Q: The binder is a nanobody, and its target is a bacterial CENP-V/GFA domain-containing protein.

Target sequence: MHEGACHCGAVRLTLPSTPTVATACNCSLCRRIGGPWVYFPFGSVQITGHPEETAAYVWGDRTLRTVRCRHCGCVTHWEPLEITPGVKHGVHLANFDPALVAAVRVRRFDGADTWRFLDE

Starting design: EVKLVESGGGLVQPGGSLRLSCAASGFAVSTKRMGWYRQTPGKQRDLVADIDNRGRTNYGDSVKGRFTISRDNTKNTVYLQMNSLKPEDTAVYYCARIERYPGLPYLYWGQGTQVTVSS

Co-folded model of the target and the binder:
Amino acid sequence: MHEGACHCGAVRLTLPSTPTVATACNCSLCRRIGGPWVYFPFGSVQITGHPEETAAYVWGDRTLRTVRCRHCGCVTHWEPLEITPGVKHGVHLANFDPALVAAVRVRRFDGADTWRFLDE
Amino acid sequence: EVKLVESGGGLVQPGGSLRLSCAASGFAVSTKRMGWYRQTPGKQRDLVADIDNRGRTNYGDSVKGRFTISRDNTKNTVYLQMNSLKPEDTAVYYCARIERYPGLPYLYWGQGTQVTVSS
């Protein structure tokens, strides 16, 4: 349905459905790499070019890895380090058509301090 | 299988102390963010304290200066030292393994241990 890619096209993503809500996190990593994130069950997003064309980064609690194209540097998604049934992963929405990005409701998440959604 | 077993709860007078223990199996506590939550009837569980994989700690405002979270990696156990206890600290205390994802936390819980502070 919705297709996105890193800037050079080596990593491509296809969403299983239209997202309506995304999360904007302000933690030290997310403020550098941007967002917002949309969440889907792990395995439901078709991703080509990963792991062959990607590099990963693990930080903080070491519970997830952010994944980026090793050629152009765009962060495409994050995935959990431990895969359990029902676990979700996050897709970096800036890799999709700006019209989709503009249409989603963005929830602000305070990952830098309180670990809670703001304005809720 | 991740398993967390709390112990050390009980009845204590105001101003007293208790030490809670959380024995973990199925993973090494040194590799994860671990925490203590508490719950009173009809309320949601509130974060009391947590300790990350690097040993850095965080505390809820109502317990700062009175409670200390720590861990013993050789015993695979997390502790909560509770001093200067108040009646408002009465709750079921739960040990948790905390998986932090932005806006999507996953928590693995123990069975809980009751702490009652009354005169």

How does this design sit on the target?

A: Every structure and binding effect described here is computed, not measured. Numbering runs sequentially along each chain, without an antibody scheme. In the binder's CDR3 loop, Y101, P102 and L104 lie against a largely hydrophobic target surface that includes Y39, L64 and W78. The binder's K32 and R97 form salt bridges with target E82, and its R33 forms one with target D61.

Q: The binder's E99 sits near the like-charged target E82, its Y101 rests against target T63, L64 and W78, and its Y108 grazes target T84. What happens to predicted binding with E99H, Y101N and Y108H?

A: It deteriorates sharply, so the starting design stays. No reliable pose emerges to show new contacts. Trading an aromatic ring for small, polar asparagine plausibly costs packing, though any of the replacements could contribute.

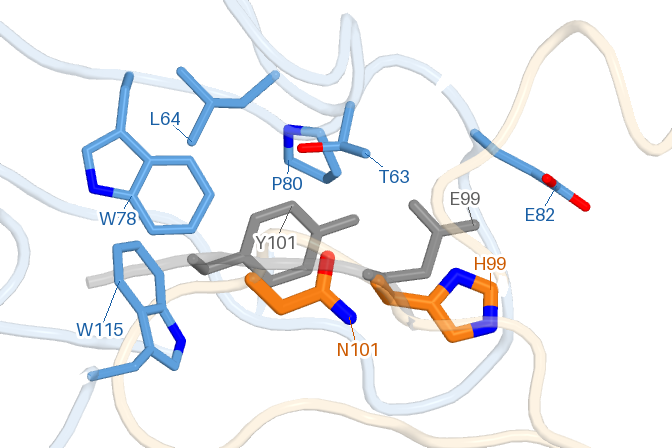
Y101N and E99H are laid onto the earlier design's pose near target T63, L64, W78 and E82, with old side chains gray, new ones orange and target residues blue. These views use one predicted model apiece and draw its polar contacts as dashes; a bond that most other predictions lack is treated as absent in the text.

Q: In what direction, if any, would K32V, R97S and Y101I move binding? They replace both partners of target E82 and the ring against target W78.

A: Far downward, the predictions say, and they are dropped. The binder's placement is uncertain. Valine and serine cannot form salt bridges, and isoleucine lacks tyrosine's flat face, so charge pairing and packing may both suffer.

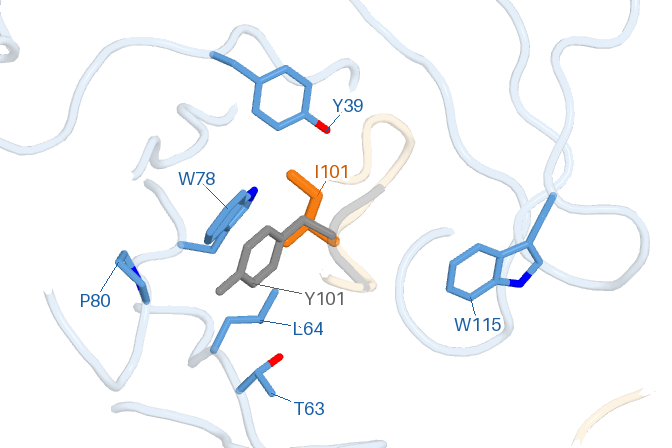
Y101I is shown with target Y39, T63, L64 and W78.

Q: The binder's L104 lies against target Y39 and K88. After L104I alone, does the binder attach better?

A: No, it is predicted to attach less well, and the starting design stands. Isoleucine branches closer to the backbone, which may sit awkwardly in this version of the loop, but there is no dependable pose to check that against.

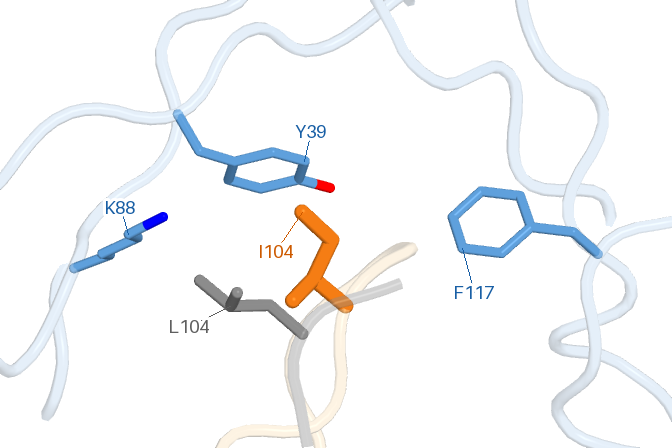
L104I is shown with target Y39, K88 and F117.

Q: The binder's T31 grazes target D61, its R56 has no lasting contact, and its Y106 leans on target V87 while hydrogen bonding to the backbone of target K88. True or false: T31S, R56K and Y106D would boost affinity.

A: False; predicted affinity goes down, and the design is set aside. Its pose is unresolved. Y106D is the most drastic chemical change, putting a charge where a ring meets valine, but its effect is not isolated.

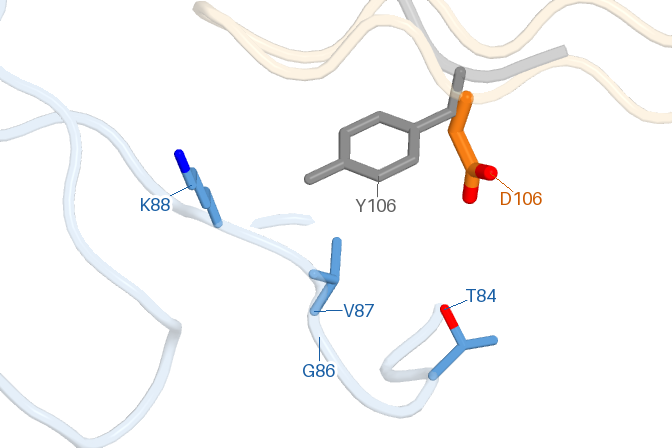
Y106D is laid onto the earlier design's pose beside target T84, G86, V87 and K88.

Q: Do N53Y, L104I and Y106Q improve affinity? The binder's N53 touches target D61 and hydrogen bonds to the backbone of target G60, while its L104 and Y106 cover target Y39, V87 and K88.

A: Yes, computed affinity improves, making this the best design so far. Y53 lies against target D61 and R62, I104 reaches target W78 as well as Y39 and K88, and Q106 only brushes target T84 and V87. The binder's R100 exchanges its backbone hydrogen bond to target T63 for a salt bridge with D61, and its P102 meets target F109. Since L104I fares worse alone, its companions probably supply the gain or change how it fits.

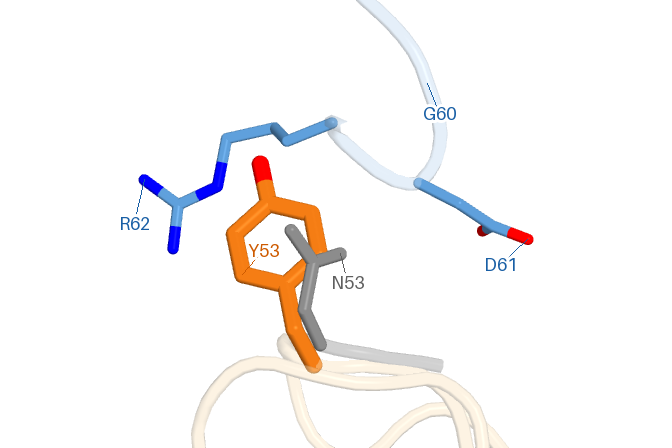
N53Y is shown with target G60, D61 and R62.

Q: In that design, the binder's E99 touches target T63 and remains near target E82. What happens to binding with E99D?

A: It is predicted to improve, and D99 is carried forward. It still lies near target E82 but no longer presses on T63. The binder's R100 regains its backbone hydrogen bond to target T63 and loses the bridge to D61. With the charge unchanged, the likely benefit is a shorter side chain that lets the loop settle.

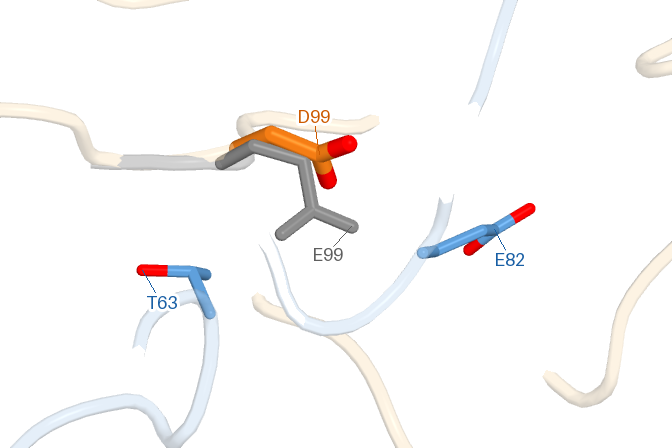
E99D is shown with target T63 and E82.

Q: The binder's P102 touches target C25 and F109, with a backbone hydrogen bond to target Y39. Its P105 grazes target W115, and its A28 has no steady partner. Which way would A28T, P102L and P105G move binding?

A: Upward, by prediction, and this becomes the best design so far. L102 keeps the backbone bond and nestles among target L29, C30, W37, L64 and W78. The binder's G103 gains a backbone hydrogen bond to target Y39, its I104 leaves target K88, and T28 and G105 make no lasting contact. Leucine plausibly fills a hydrophobic pocket while losing the prolines relaxes the loop, but these effects cannot be separated.

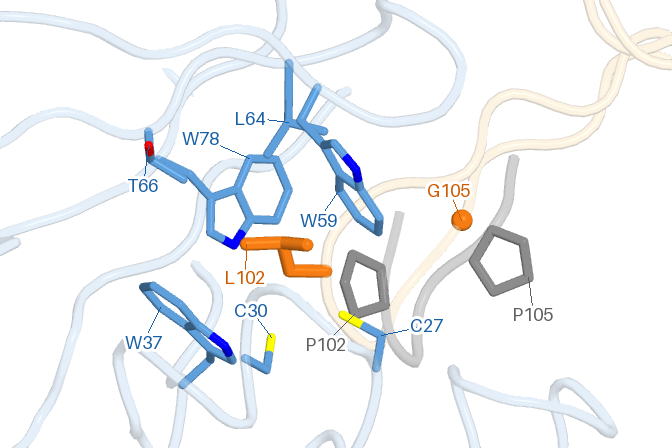
P102L and P105G are shown with target C30, W37, L64 and W78.

Q: The binder's I104 now rests on target Y39 and W78. After I104L, does the binder attach better?

A: No, it is expected to attach about as before, so I104 stays. Leucine keeps both contacts and adds target K88. This version of the loop seems to accept either isomer.

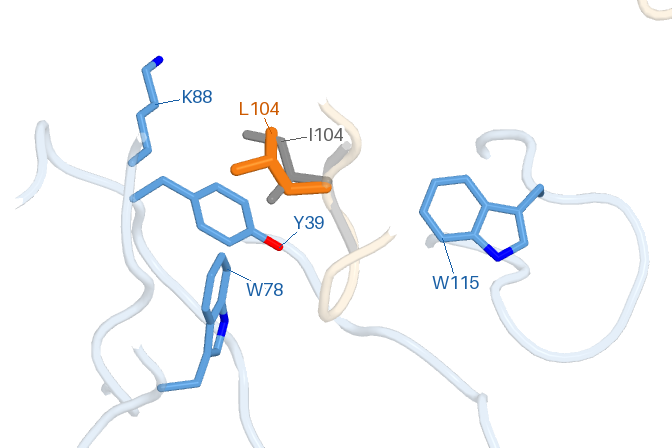
I104L is shown with target Y39, W78, K88 and W115.

Q: The binder's G103 hydrogen bonds through its backbone to target Y39. True or false: G103M would boost affinity.

A: False; modelled affinity falls steeply, and glycine stays. Methionine touches target T23, C25, W37, Y39 and F109, and the binder's I104 regains target K88. However, the backbone bond disappears, and the binder's L102 loses target L29. A side chain here may displace the loop, so more contact need not mean a better fit.

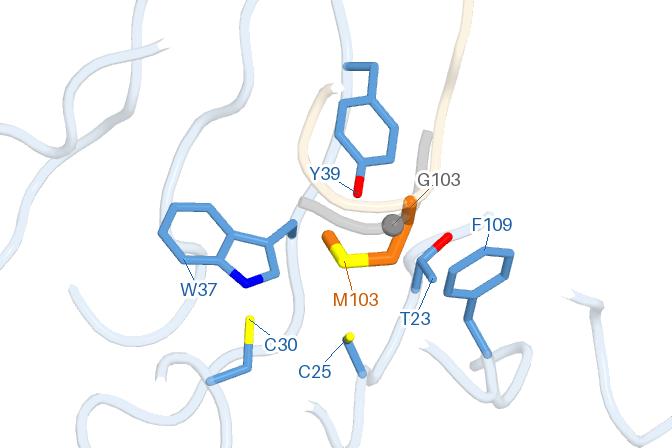
G103M is shown with target T23, C25, W37, Y39 and F109.

Q: Do Y101L, G103P and I104E improve affinity? The binder's Y101 now spans target T63, L64, W78, P80 and V87, its G103 bonds to target Y39, and its I104 touches target Y39 and W78.

A: No, predicted affinity drops greatly, and none is kept. L101 misses target V87, E104 finds no steady partner, and the binder's L102 loses target L29 and C30. P103 touches target T23, Y39, F109 and F117, with a backbone bond to target W115 instead of Y39. A shifted loop and a charge at a hydrophobic position may both contribute.

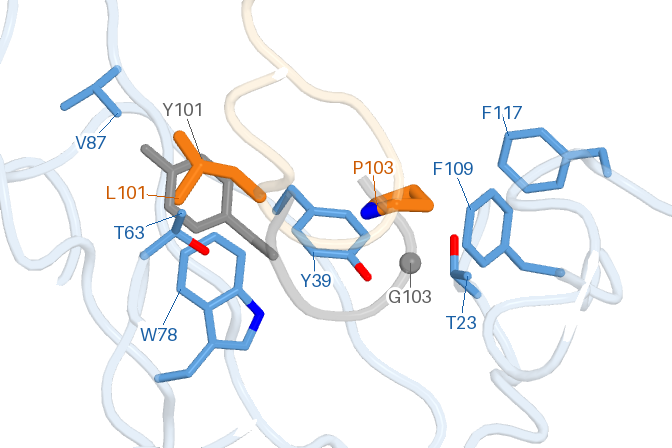
Y101L and G103P are shown with target T23, Y39, W78, V87 and F109.

Q: What happens to binding with I104G, G105P and Q106L? The binder's I104 lies on target Y39 and W78, its G105 has no stable contact, and its Q106 skims target P85, G86 and V87.

A: It is predicted to deteriorate severely, so the best design so far is unchanged. G104 only brushes target Y39 and F109, while P105 meets target F109 and W115, and L106 meets target V87. These additions apparently cannot offset losing the side chain at 104, stiffening the loop, or both.

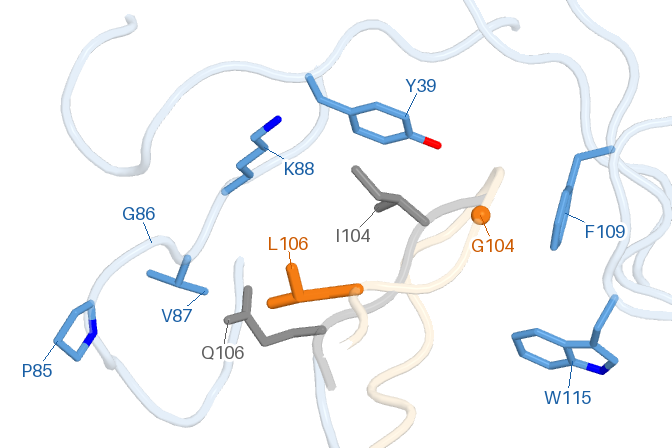
I104G and Q106L are shown with target Y39, V87, K88 and F109.

Q: The binder's T31 grazes target D61, its R100 lies on target W115 with a backbone bond to T63, and its Y101 stretches from target T63 to V87. In what direction would T31I, R100L and Y101L move binding?

A: Far downward in the predictions, so they are discarded. I31 and L100 keep the old contacts, but L101 loses target P80 and V87. The binder's K32 trades its bridge to target E82 for a hydrogen bond to the backbone of target R62, and its R33 shifts its packing from target D61 to W115. Every design replacing Y101 fares much worse, suggesting that the ring matters, though it never changes alone.

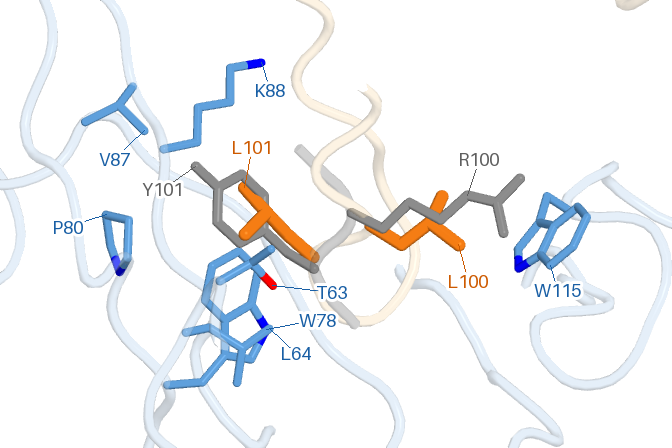
Y101L and R100L are shown with target T63, W78, P80, V87 and W115.

Q: Does the binder attach better after R100T alone, at that position against target T63 and W115?

A: No, it is predicted to attach less well, and arginine stays. Threonine preserves both contacts and hydrogen bonds to target D61, while the binder's R33 stops packing against that residue. Arginine's length or positive charge may suit this acidic neighborhood better.

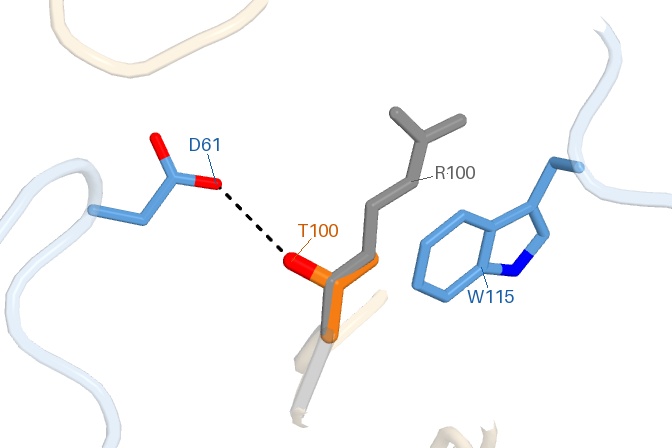
R100T is shown with target D61 and W115.

Q: The binder's Q106 skims target P85, G86 and V87. True or false: Q106Y would boost affinity.

A: False; computed affinity stays about level, and Q106 remains. Tyrosine recovers its packing against target V87 and its hydrogen bond to the backbone of target K88. The contacts do not explain why no gain follows.

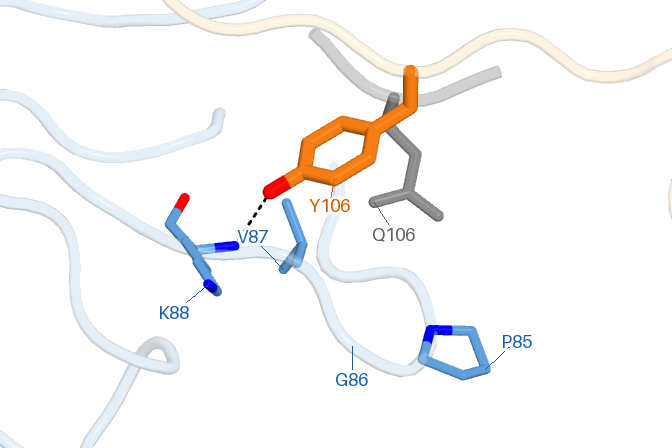
Q106Y is shown with target P85, G86, V87 and K88.

Q: The binder's R33 touches and forms a salt bridge with target D61, its I104 meets target Y39 and W78, and its Y108 touches and hydrogen bonds to target T84. Do R33H, I104L and Y108M improve affinity?

A: No, predicted affinity drops, and they are not kept. H33 scarcely reaches target D61, M108 touches target T84 without the hydrogen bond, and L104 adds target K88. The binder's Y53 also loses target R62. Since I104L alone is neutral here, the lost polar interactions are the likelier cause.

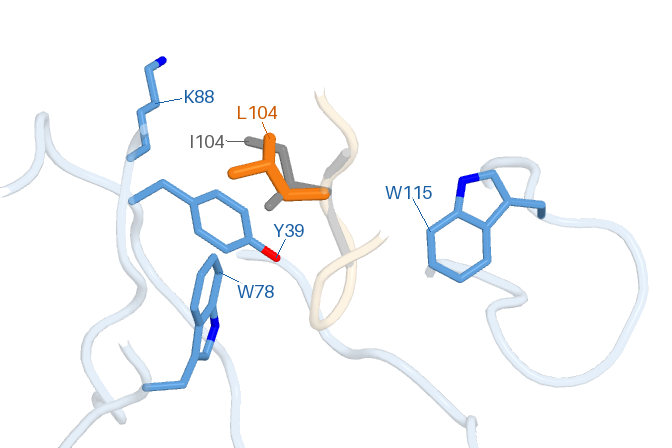
I104L is shown with target Y39, W78, K88 and W115.

Q: What happens to binding with Y53N, L102P and I104L? The binder's Y53 lies on target D61 and R62, its L102 sits among target L29, C30, W37, L64 and W78, and its I104 meets target Y39 and W78.

A: It is expected to deteriorate greatly, and the design is dropped. N53 bonds to the backbone of target G60 but misses R62, P102 gains target C25 but loses L29 and L64, and L104 exchanges target W78 for K88. The binder's G103 loses its bond to target Y39. Given the neutral I104L, this points to Y53, L102 or both as important.

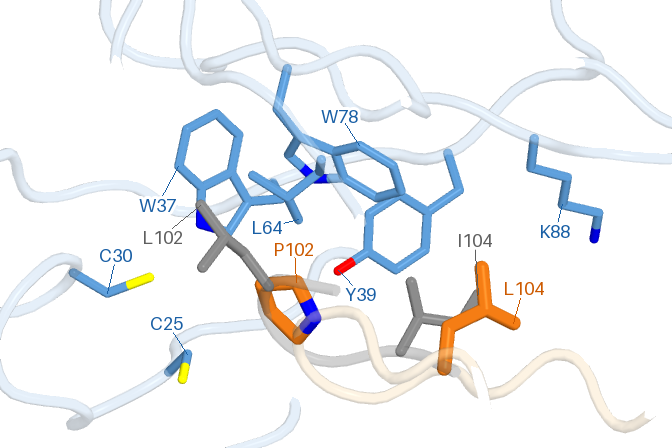
L102P and I104L are shown with target C25, C30, W37, Y39, W78 and K88.

Q: Which design is best overall?

A: The one carrying A28T, N53Y, E99D, P102L, L104I, P105G and Y106Q. It is predicted to bind far better than the start, and its interface is modelled with confidence.

Its sequence: EVKLVESGGGLVQPGGSLRLSCAASGFTVSTKRMGWYRQTPGKQRDLVADIDYRGRTNYGDSVKGRFTISRDNTKNTVYLQMNSLKPEDTAVYYCARIDRYLGIGQLYWGQGTQVTVSS

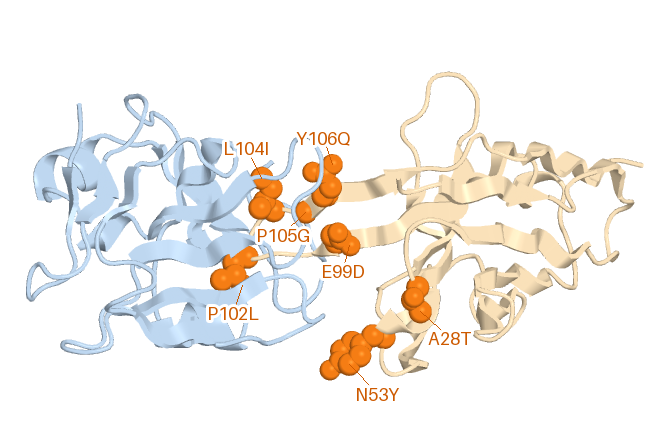
The whole final complex has the target in pale blue and the binder in pale orange, with side chains that differ from the start as orange spheres.

Q: What does this target want from a binder?

A: The predictions favor a CDR3 fitted to the hydrophobic surface around target Y39 and W78: tyrosine at binder position 101, leucine at 102, glycine at 103, and isoleucine or leucine at 104, with backbone hydrogen bonds to target T63 and Y39. Around that core, they favor the binder's positive K32, R33 and R97 facing target E82 and D61, the shorter acid at 99, arginine at 100, and tyrosines at 53 and 108. Position 106 accepts glutamine or tyrosine. Single replacements support the choices at 99, 100, 103, 104 and 106; the rest are inferred from combined changes.

They argue against bulk at 103, glycine or a negative charge at 104, returning to proline at 102, removing the ring at 101, and giving up the salt bridges of K32, R33 and R97.